Side-chain recognition between a nanobody and a Bartonella inositol monophosphatase

The starting design is a 123-residue nanobody that lies across the strands and neighbouring loops of its target, inositol monophosphatase from Bartonella washoeensis (possibly a single domain of it). All structures here are computed, and each effect on binding comes from calculation rather than experiment.

Target: MIENNKKKQYLHLVFGGELKNLNSNQFRNPDDLDVVGIFADYQSAHEAWQAKAQSSVDNALQRYYIVDLHQFLDPETGDAE

Starting design: QVQLQESGGGLVQAGGSLRLSCAASERTFRIYAVGWFRQAPGREREFLAQILSKDGATYYAESVKDRTTISRDNAKNTVYLEMNNLNADDTGIYFCAALVFKGNRFSGISLYWGQGTQVTVSS

Predicted starting complex, target first:
């Protein structure tokens, strides 16, 4: 029934940055983050991610990610936590 | 914190245009991108357009890209959404959202939402 009406966007954020070291989950400088964009389908996100990952192969600390934004669909009202 | 205020909504004639504003204030966090979304009654929130803070690159949802423009005025900390050739399906609450990064960890990505502005398209 509803599958024919399922034209949902699956938003993906592509971004990257330089890690502090190879074993870290922290970026060296958040001000230098490279936000590539938000994409409405995975294929577009993957192509953007791939292009960036290829352009940064000479720096093992520069990493790019695809992040599913569905967990951020709950609005934050502007309150910082 | 980031606080966003949408404005420019209201009643619009079918075939007409809208121009919405998203003014950012209270910018404790750096804004990396601003996006526009909308939500019609009974439907999920829909992405429309985004503009990146670093270089101003824009991206549009395929369904609206032929009639939609996102732009910004950095002096006013304001992002605009223009949409032409409106029809009844464009009725809904329009939201802007700011992409921020809290701290220096991967998990610091967050979206801050405005309160929304109602757009109603009349026949």
């Amino acid at each position: 029934m509803i599958e024919n009406n399922k034209k949902k966007q699956y938003l993906h954020l592509v971004f990257g940055g330089e890690l502090k070291n190879l074993n870290s989950n922290q970026f060296r400088n958040p001000d230098d983050l490279d936000v590539v964009g938000i994409f409405a389908d995975y294929q577009s996100a993957h192509e953007a991610w791939q292009a960036k990952a290829q352009s940064s192969v000479d720096n093992a600390l520069q990493r790019y990610y695809i992040v599913d934004l569905h967990q951020f669909l709950d609005p934050e009202t502007g309150d910082a936590e | 914190q980031v606080q966003l205020q949408e404005s420019g909504g209201g009643l619009v004639q079918a075939g007409g245009s809208l121009r919405l504003s998203c003014a950012a204030s209270e910018r404790t966090f750096r804004i990396y991108a601003v996006g526009w979304f909308r939500q019609a009654p009974g439907r999920e929130r829909e992405f429309l357009a985004q503009i990146l803070s670093k270089d101003g690159a824009t991206y549009y949802a395929e369904s609206v890209k032929d009639r939609t423009t996102i732009s910004r005025d950095n002096a006013k900390n304001t992002v605009y959404l223009e949409m032409n050739n409106l029809n009844a399906d464009d009725t809904g609450i329009y939201f802007c959202a700011a992409l921020v990064f809290k701290g220096n960890r991967f998990s610091g990505i967050s979206l801050y939402w405005g309160q929304g502005t109602q757009v109603t398209v009349s026949s």

Residues are numbered sequentially along each chain, not by an antibody scheme. The binder's CDR3 covers a hydrophobic patch formed by target Leu13, Phe15, Leu33, Val35, Tyr65 and Val67. CDR1 hydrogen-bonds to the target backbone at Pro30 and Asp31, and CDR2 does so at Val36 and Ile38. In the framework, Phe37 and Phe47 rest against target Leu11, while Glu44 forms a salt bridge with target Lys8. Each design is made from, and compared with, the best so far, called the incumbent. All mutations are in the binder.

1. The first design combines Leu52Asp, Phe101Val and Phe106Asn. Leu52 grazes target Val35, Val36 and Gly37; Phe101 lies against target Phe15 and Leu33, and Phe106 against Phe15, Tyr65 and Val67. With these mutations, the binder is expected to bind much less tightly. No reliable pose emerges. Removing aromatic rings while bringing polar groups to a greasy surface is a plausible cause.

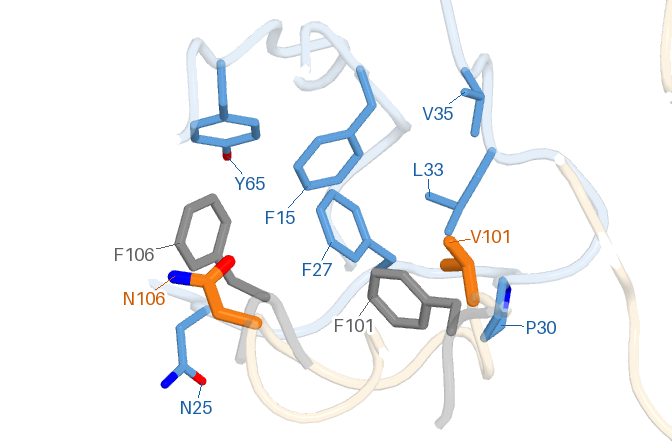
Phe101Val and Phe106Asn, laid onto the earlier pose near target Phe15, Leu33 and Tyr65, with old side chains gray, new ones orange and target residues blue. Only one of the repeated predictions is pictured each time, with dashes for its possible hydrogen bonds; the discussion ignores those that don't recur across predictions.

2. Next come Tyr32Pro, Phe101Trp and Lys102Leu. Tyr32 hydrogen-bonds to the backbone of target Pro30 and covers Leu33 and Val35, Phe101 meets target Phe15 and Leu33, and Lys102 brushes target Glu81. This variant is predicted to bind less strongly. The pose shifts: Trp101 additionally reaches target Val35, but Pro32 keeps only Val35, Leu102 finds no partner, and binder Arg30 loses its hydrogen bond. The extra aromatic surface apparently fails to offset the disturbance to CDR1.

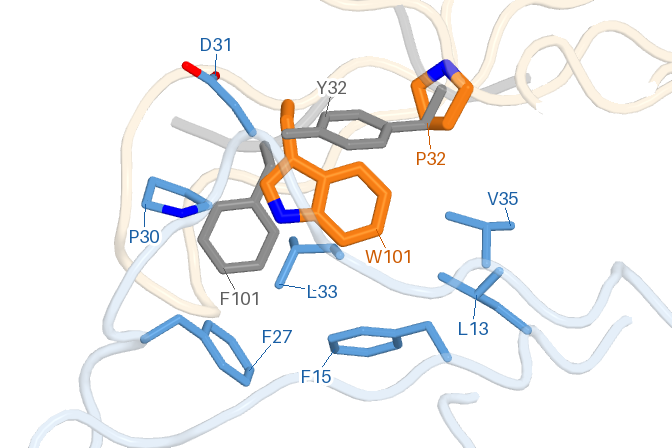
Phe101Trp and Tyr32Pro beside target Phe15, Pro30, Leu33 and Val35.

3. The binder is altered by Tyr32Gly and Phe106Ile, replacing the rings that lie on target Leu33 and Val35 and on target Phe15, Tyr65 and Val67, respectively. Its predicted grip is thereby loosened. The placement becomes uncertain. Glycine offers no side chain and makes a loop more flexible, which may matter, but the effects of the two mutations cannot be separated.

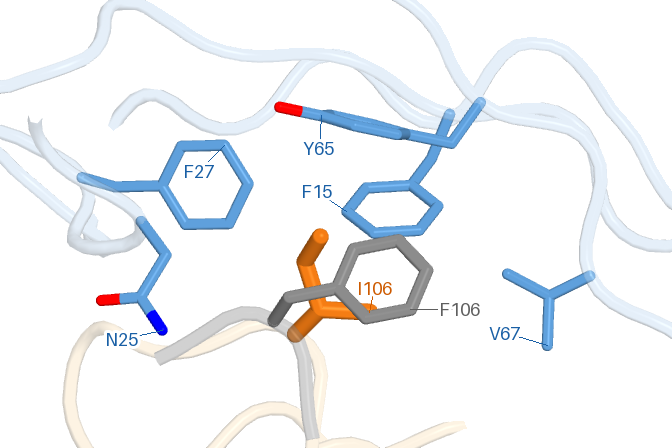
Phe106Ile with target Phe15, Tyr65 and Val67.

4. Tyr32Asn, Leu52Ile and Leu111Arg change the tyrosine beside target Pro30, the leucine skimming target Val35 to Gly37, and the leucine against target Phe72. With them, the modelled hold on the target loosens greatly. No dependable pose is found. A charge at a hydrophobic contact, or branching close to the backbone at position 52, could be responsible.

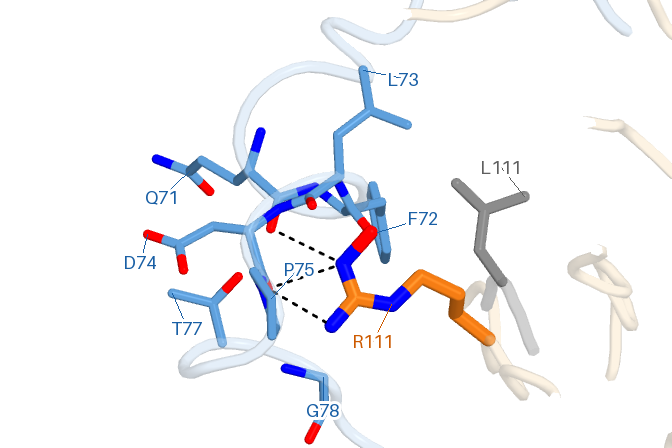
Leu111Arg near target Phe72, Leu73 and Asp74.

5. This design carries Tyr59Leu and Ile109Met. Tyr59 hydrogen-bonds to the backbone of target Val36 and leans on Phe39; Ile109 touches target Leu13, Phe15 and Val67. With both mutations, the binder is expected to bind more tightly, and the design becomes the incumbent. Leu59 keeps Phe39 without the hydrogen bond, and Met109 keeps Leu13 and Phe15. Nearby, binder Phe101 trades target Phe15 for Pro30, and Arg105 reaches target Asn25. Flexible methionine may let CDR3 settle better, though the contacts alone do not explain the gain.

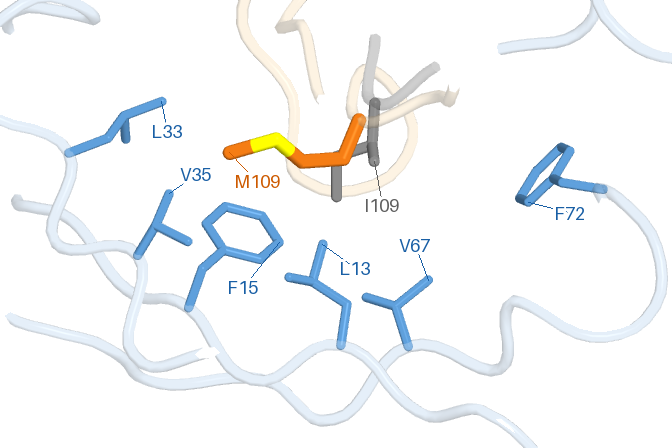
Ile109Met with target Leu13, Phe15 and Val67.

6. Leu52Tyr enlarges the residue grazing target Val35 to Gly37, and Ser110Gly trims one with no lasting target contact. The variant is predicted to bind far less strongly. It has no well-defined pose. Tyrosine may fit poorly against the target strand, or glycine may slacken CDR3.

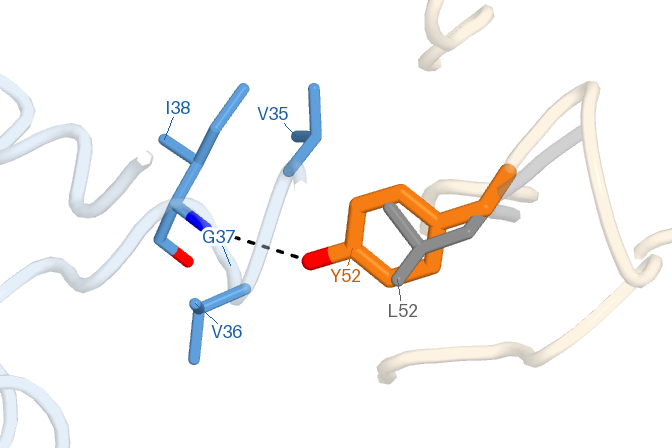
Leu52Tyr beside target Val35, Val36 and Gly37.

7. The binder is altered by Leu52Ala, Leu99Ile and Ser110Ala. Leu99 sits on target Leu13 and Val35, whereas Leu52 touches the target lightly and Ser110 not steadily. The computed grip is thereby much loosened. Neither alanine engages the target, Ile99 exchanges target Val35 for Ile38, and binder Phe47 loses its backbone hydrogen bond to target Gln9. These are modest changes for so large a loss, suggesting that leucine's particular shape matters at 52, 99 or both.

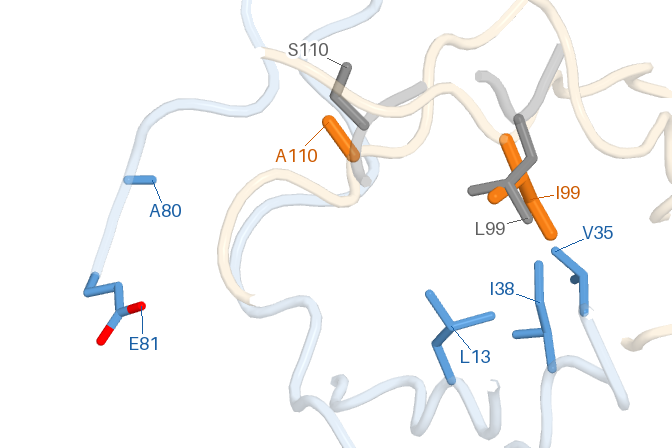
Leu99Ile and Ser110Ala with target Leu13, Val35 and Ile38.

8. Arg105Tyr, Met109Leu and Ser110Lys replace an arginine against target Asn25, a methionine against target Leu13 and Phe15, and the unengaged serine. With these, the predicted hold is essentially unchanged, and the incumbent stays. Tyr105 adds a hydrogen bond to target Gln26, Leu109 gives up target Leu13, and Lys110 finds no partner. Gain and loss may cancel.

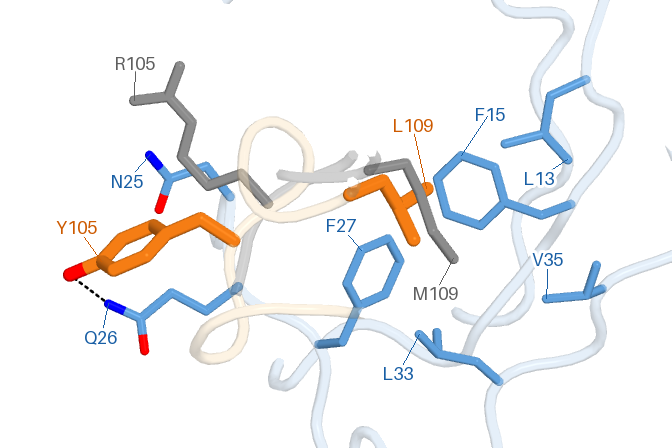
Met109Leu and Arg105Tyr with target Leu13, Phe15, Asn25 and Gln26.

9. Phe101Pro and Phe106Pro remove rings that now touch target Phe27, Pro30 and Leu33, and target Phe27 and Tyr65, respectively. With the two prolines, the binder is expected to bind less tightly. Pro106 retains its neighbours and adds target Asn25, but Pro101 only skims target Pro30 and Asp31, and binder Arg30 loses a salt bridge to Asp31. Proline restricts the backbone and covers little surface, so CDR3 likely conforms less well.

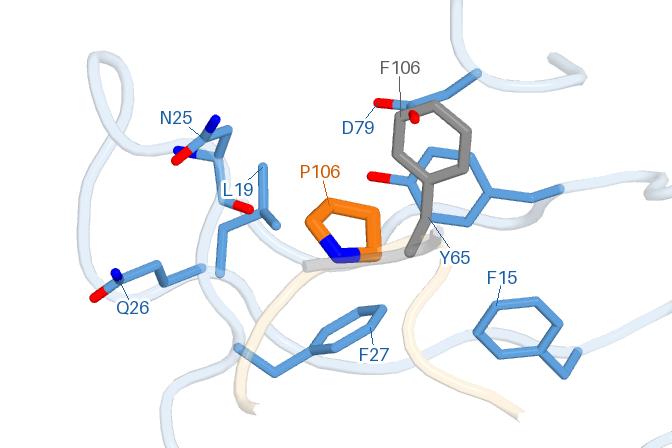
Phe106Pro with target Asn25, Phe27 and Tyr65.

10. Arg105Met changes the contact with target Asn25, and Leu111Pro a residue now just within reach of target Ile38 and Leu69. The variant is computed to bind much less strongly. Met105 keeps Asn25 and Pro111 meets target Phe72, but binder Arg30 loses its salt bridge and Leu59 leaves target Phe39. These distant losses suggest that proline near the base of CDR3 may alter how the binder sits.

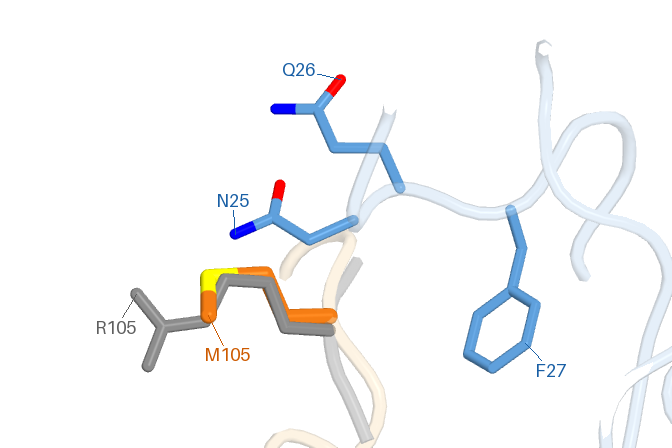
Arg105Met beside target Asn25, Gln26 and Phe27.

11. The binder is altered by Gln50Tyr and Arg105Ser. Gln50 lies over target Gly37 and Ile38, hydrogen-bonding to the latter's backbone; Arg105 touches target Asn25. The modelled grip is thereby loosened. Both replacements preserve these contacts, although binder Arg30 no longer nestles against target Asp31. The contacts give no clear explanation.

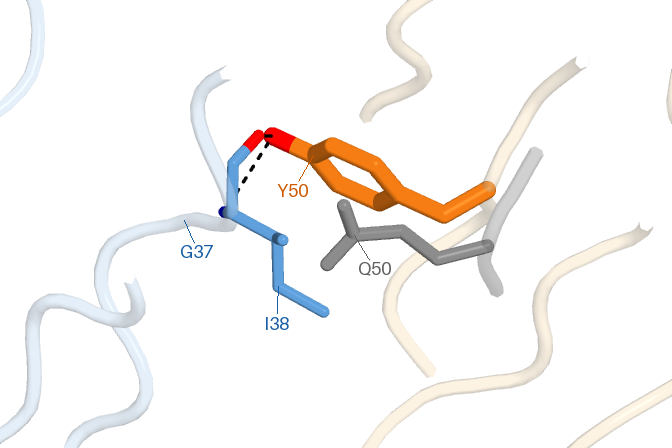
Gln50Tyr over target Gly37 and Ile38.

12. Lys54Arg changes a CDR2 residue with no stable partner, and Phe101Leu the ring against target Phe27, Pro30 and Leu33. With this pair, the predicted hold tightens, giving a new incumbent. Arg54 hydrogen-bonds to the backbone of target Asp32 and Leu33, binder Leu52 settles onto target Val35, and Leu101 only grazes the ring's former neighbours. Arginine's guanidinium group is well suited to bridging backbone carbonyls and is the likelier source of the gain, though it is not tested alone.

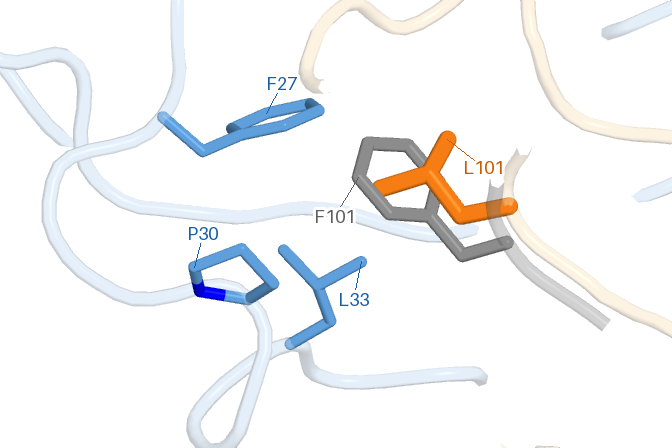
Phe101Leu with target Phe27, Pro30 and Leu33.

13. The next mutations are Arg54Gly, Asn104Asp and Arg105Pro. Arg54 bonds to the backbone of target Asp32 and Leu33, Asn104 to that of target Phe27, and Arg105 lies along target Asn25 and Gln26. With these mutations, the binder is expected to bind less tightly. The pose shifts, Gly54 and Asp104 disengage, and binder Arg30 loses its salt bridge. Pro105 moves onto target Phe15, Phe27 and Leu33, which seemingly cannot compensate for the lost polar anchors.

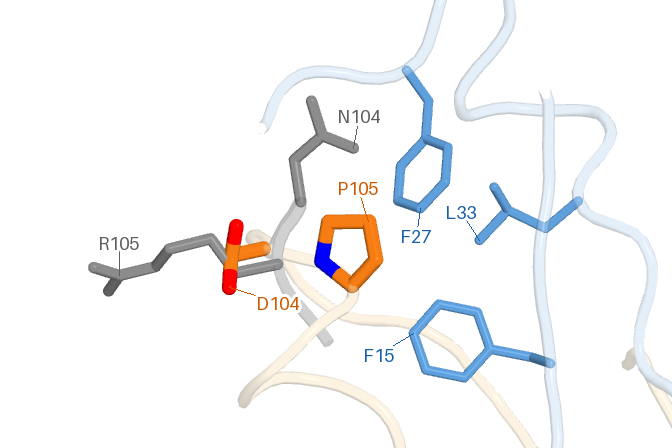
Arg105Pro and Asn104Asp near target Phe15, Phe27 and Leu33, with the old binder laid onto the new pose.

14. Phe29Tyr, Phe106Ile and Met109Trp come together. Phe29 has no steady partner, Phe106 touches target Phe15, Phe27 and Tyr65, and Met109 touches target Leu13 and Phe15. The variant is predicted to bind more strongly, and it becomes the incumbent. Tyr29 remains unengaged and Ile106 keeps the ring's contacts, while Trp109 spreads across target Leu13, Phe15, Leu33 and Val35. The broad indole plausibly covers this patch more fully. Phe106Ile, also in design 3, is evidently acceptable in this setting.

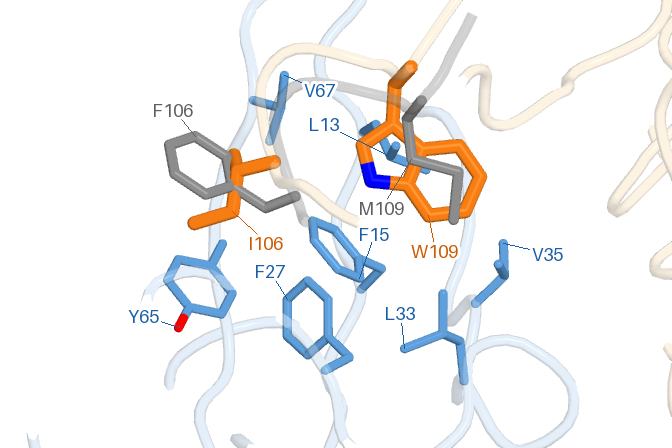
Met109Trp and Phe106Ile with target Leu13, Phe15, Phe27, Leu33, Val35 and Tyr65.

15. The binder is altered by Lys102Leu and Ser110Tyr, at CDR3 positions that make no persistent target contact. Its computed grip is thereby greatly loosened. No trustworthy pose results, and the contacts do not say why. These residues may help shape the loop.

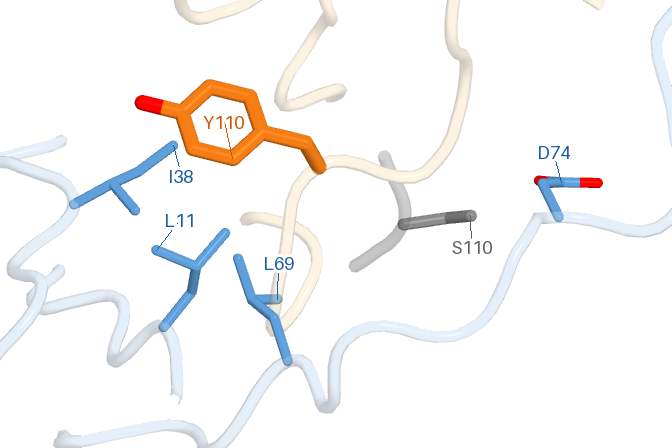
Ser110Tyr, laid onto the earlier pose near target Leu11, Ile38 and Leu69.

16. Arg30Ile and Tyr32Asn both fall in CDR1. Arg30 forms a salt bridge and a backbone hydrogen bond with target Asp31; Tyr32 bonds to target Pro30 and covers Leu33 and Val35. With both changed, the predicted hold is about the same, and the incumbent stays. Ile30 still touches Asp31 and Asn32 touches Val35, without the polar bonds. Binder Arg54 exchanges its backbone bond to target Asp32 for salt bridges with Asp32 and Asp34, which may compensate.

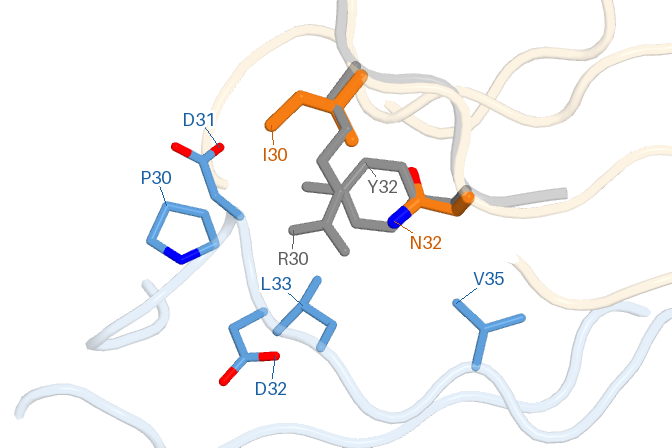
Tyr32Asn and Arg30Ile with target Pro30, Asp31, Leu33 and Val35.

17. Arg54Thr shortens the side chain bonded to target Asp32 and Leu33, and Leu101Val the one grazing target Pro30 and Leu33. With these mutations, the binder is expected to bind less tightly. Neither new residue holds a contact, and the pose shifts. Binder Arg105 takes over the salt bridge to target Asp31 from Arg30, and Tyr32 loses its hydrogen bond. As in design 13, a short residue at 54 appears unable to reach the target loop.

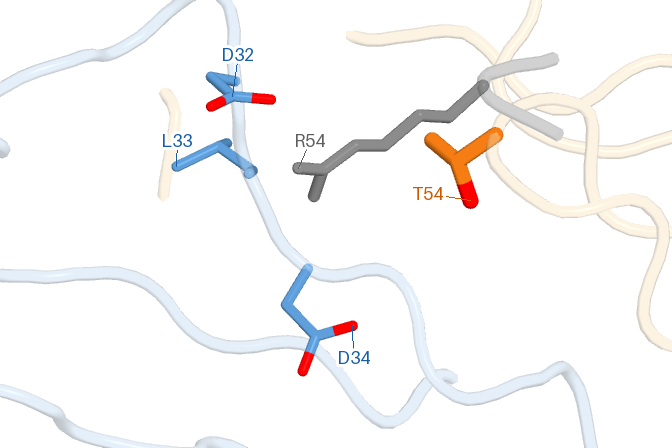
Arg54Thr near target Asp32, Leu33 and Asp34.

18. Leu99Lys and Ile106Val change the residues resting on target Leu13, Val35 and Ile38, and on target Phe15, Phe27 and Tyr65, respectively. The variant is predicted to bind far less strongly. It cannot be placed with confidence. Burying lysine's charge among aliphatic side chains is the likelier cost, although the smaller valine may contribute.

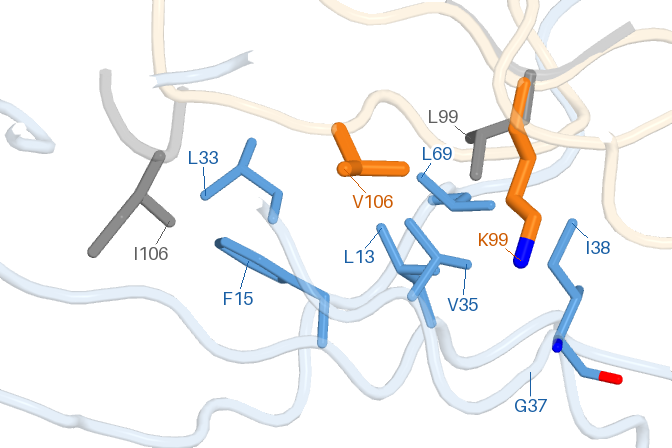
Ile106Val and Leu99Lys, laid onto the earlier pose near target Leu13, Phe15, Val35 and Ile38.

Design 14 is the best overall, with a confidently modelled interface and much stronger predicted binding than the start. It differs from the start by Phe29Tyr, Lys54Arg, Tyr59Leu, Phe101Leu, Phe106Ile and Ile109Trp.

Final design: QVQLQESGGGLVQAGGSLRLSCAASERTYRIYAVGWFRQAPGREREFLAQILSRDGATLYAESVKDRTTISRDNAKNTVYLEMNNLNADDTGIYFCAALVLKGNRISGWSLYWGQGTQVTVSS

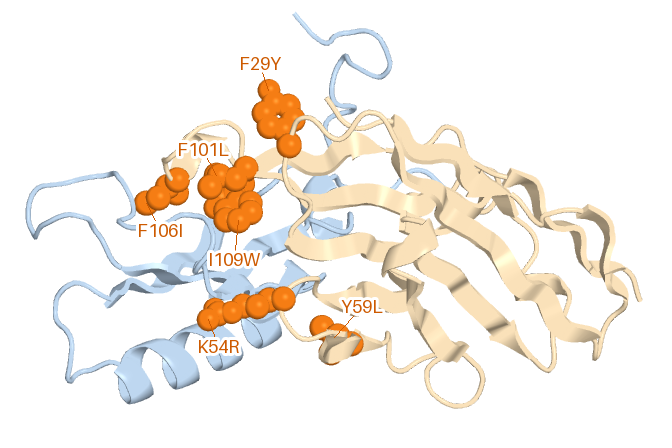
The final complex, with the target pale blue, the binder pale orange and side chains that differ from the start as orange spheres.

Against this target, the predictions favor broad hydrophobic cover of the strands: binder Trp109 over target Leu13, Phe15, Leu33 and Val35, flanked by Leu99 and by isoleucine or phenylalanine at 106. Binder Leu52, Leu59 and Leu111 extend that cover to target Val35, Phe39 and Leu69, and framework Phe37 to target Leu11.

Around this core, they favor polar side chains that reach the target backbone: binder Arg54 at the acidic loop around target Asp32, Gln50 at target Ile38 and Asn104 at target Phe27. Binder Arg30 and Tyr32 also hold that loop, but appear replaceable in a design that has Arg54 and Trp109.

Because the mutations come in groups, the cautions are inferences. The predictions disfavor charged or polar residues on the hydrophobic patch, proline in the binding loops, short side chains at 54, and replacing leucine at 52, 99 or 111. Even positions with little target contact, such as 102 and 110, cannot be assumed free to change.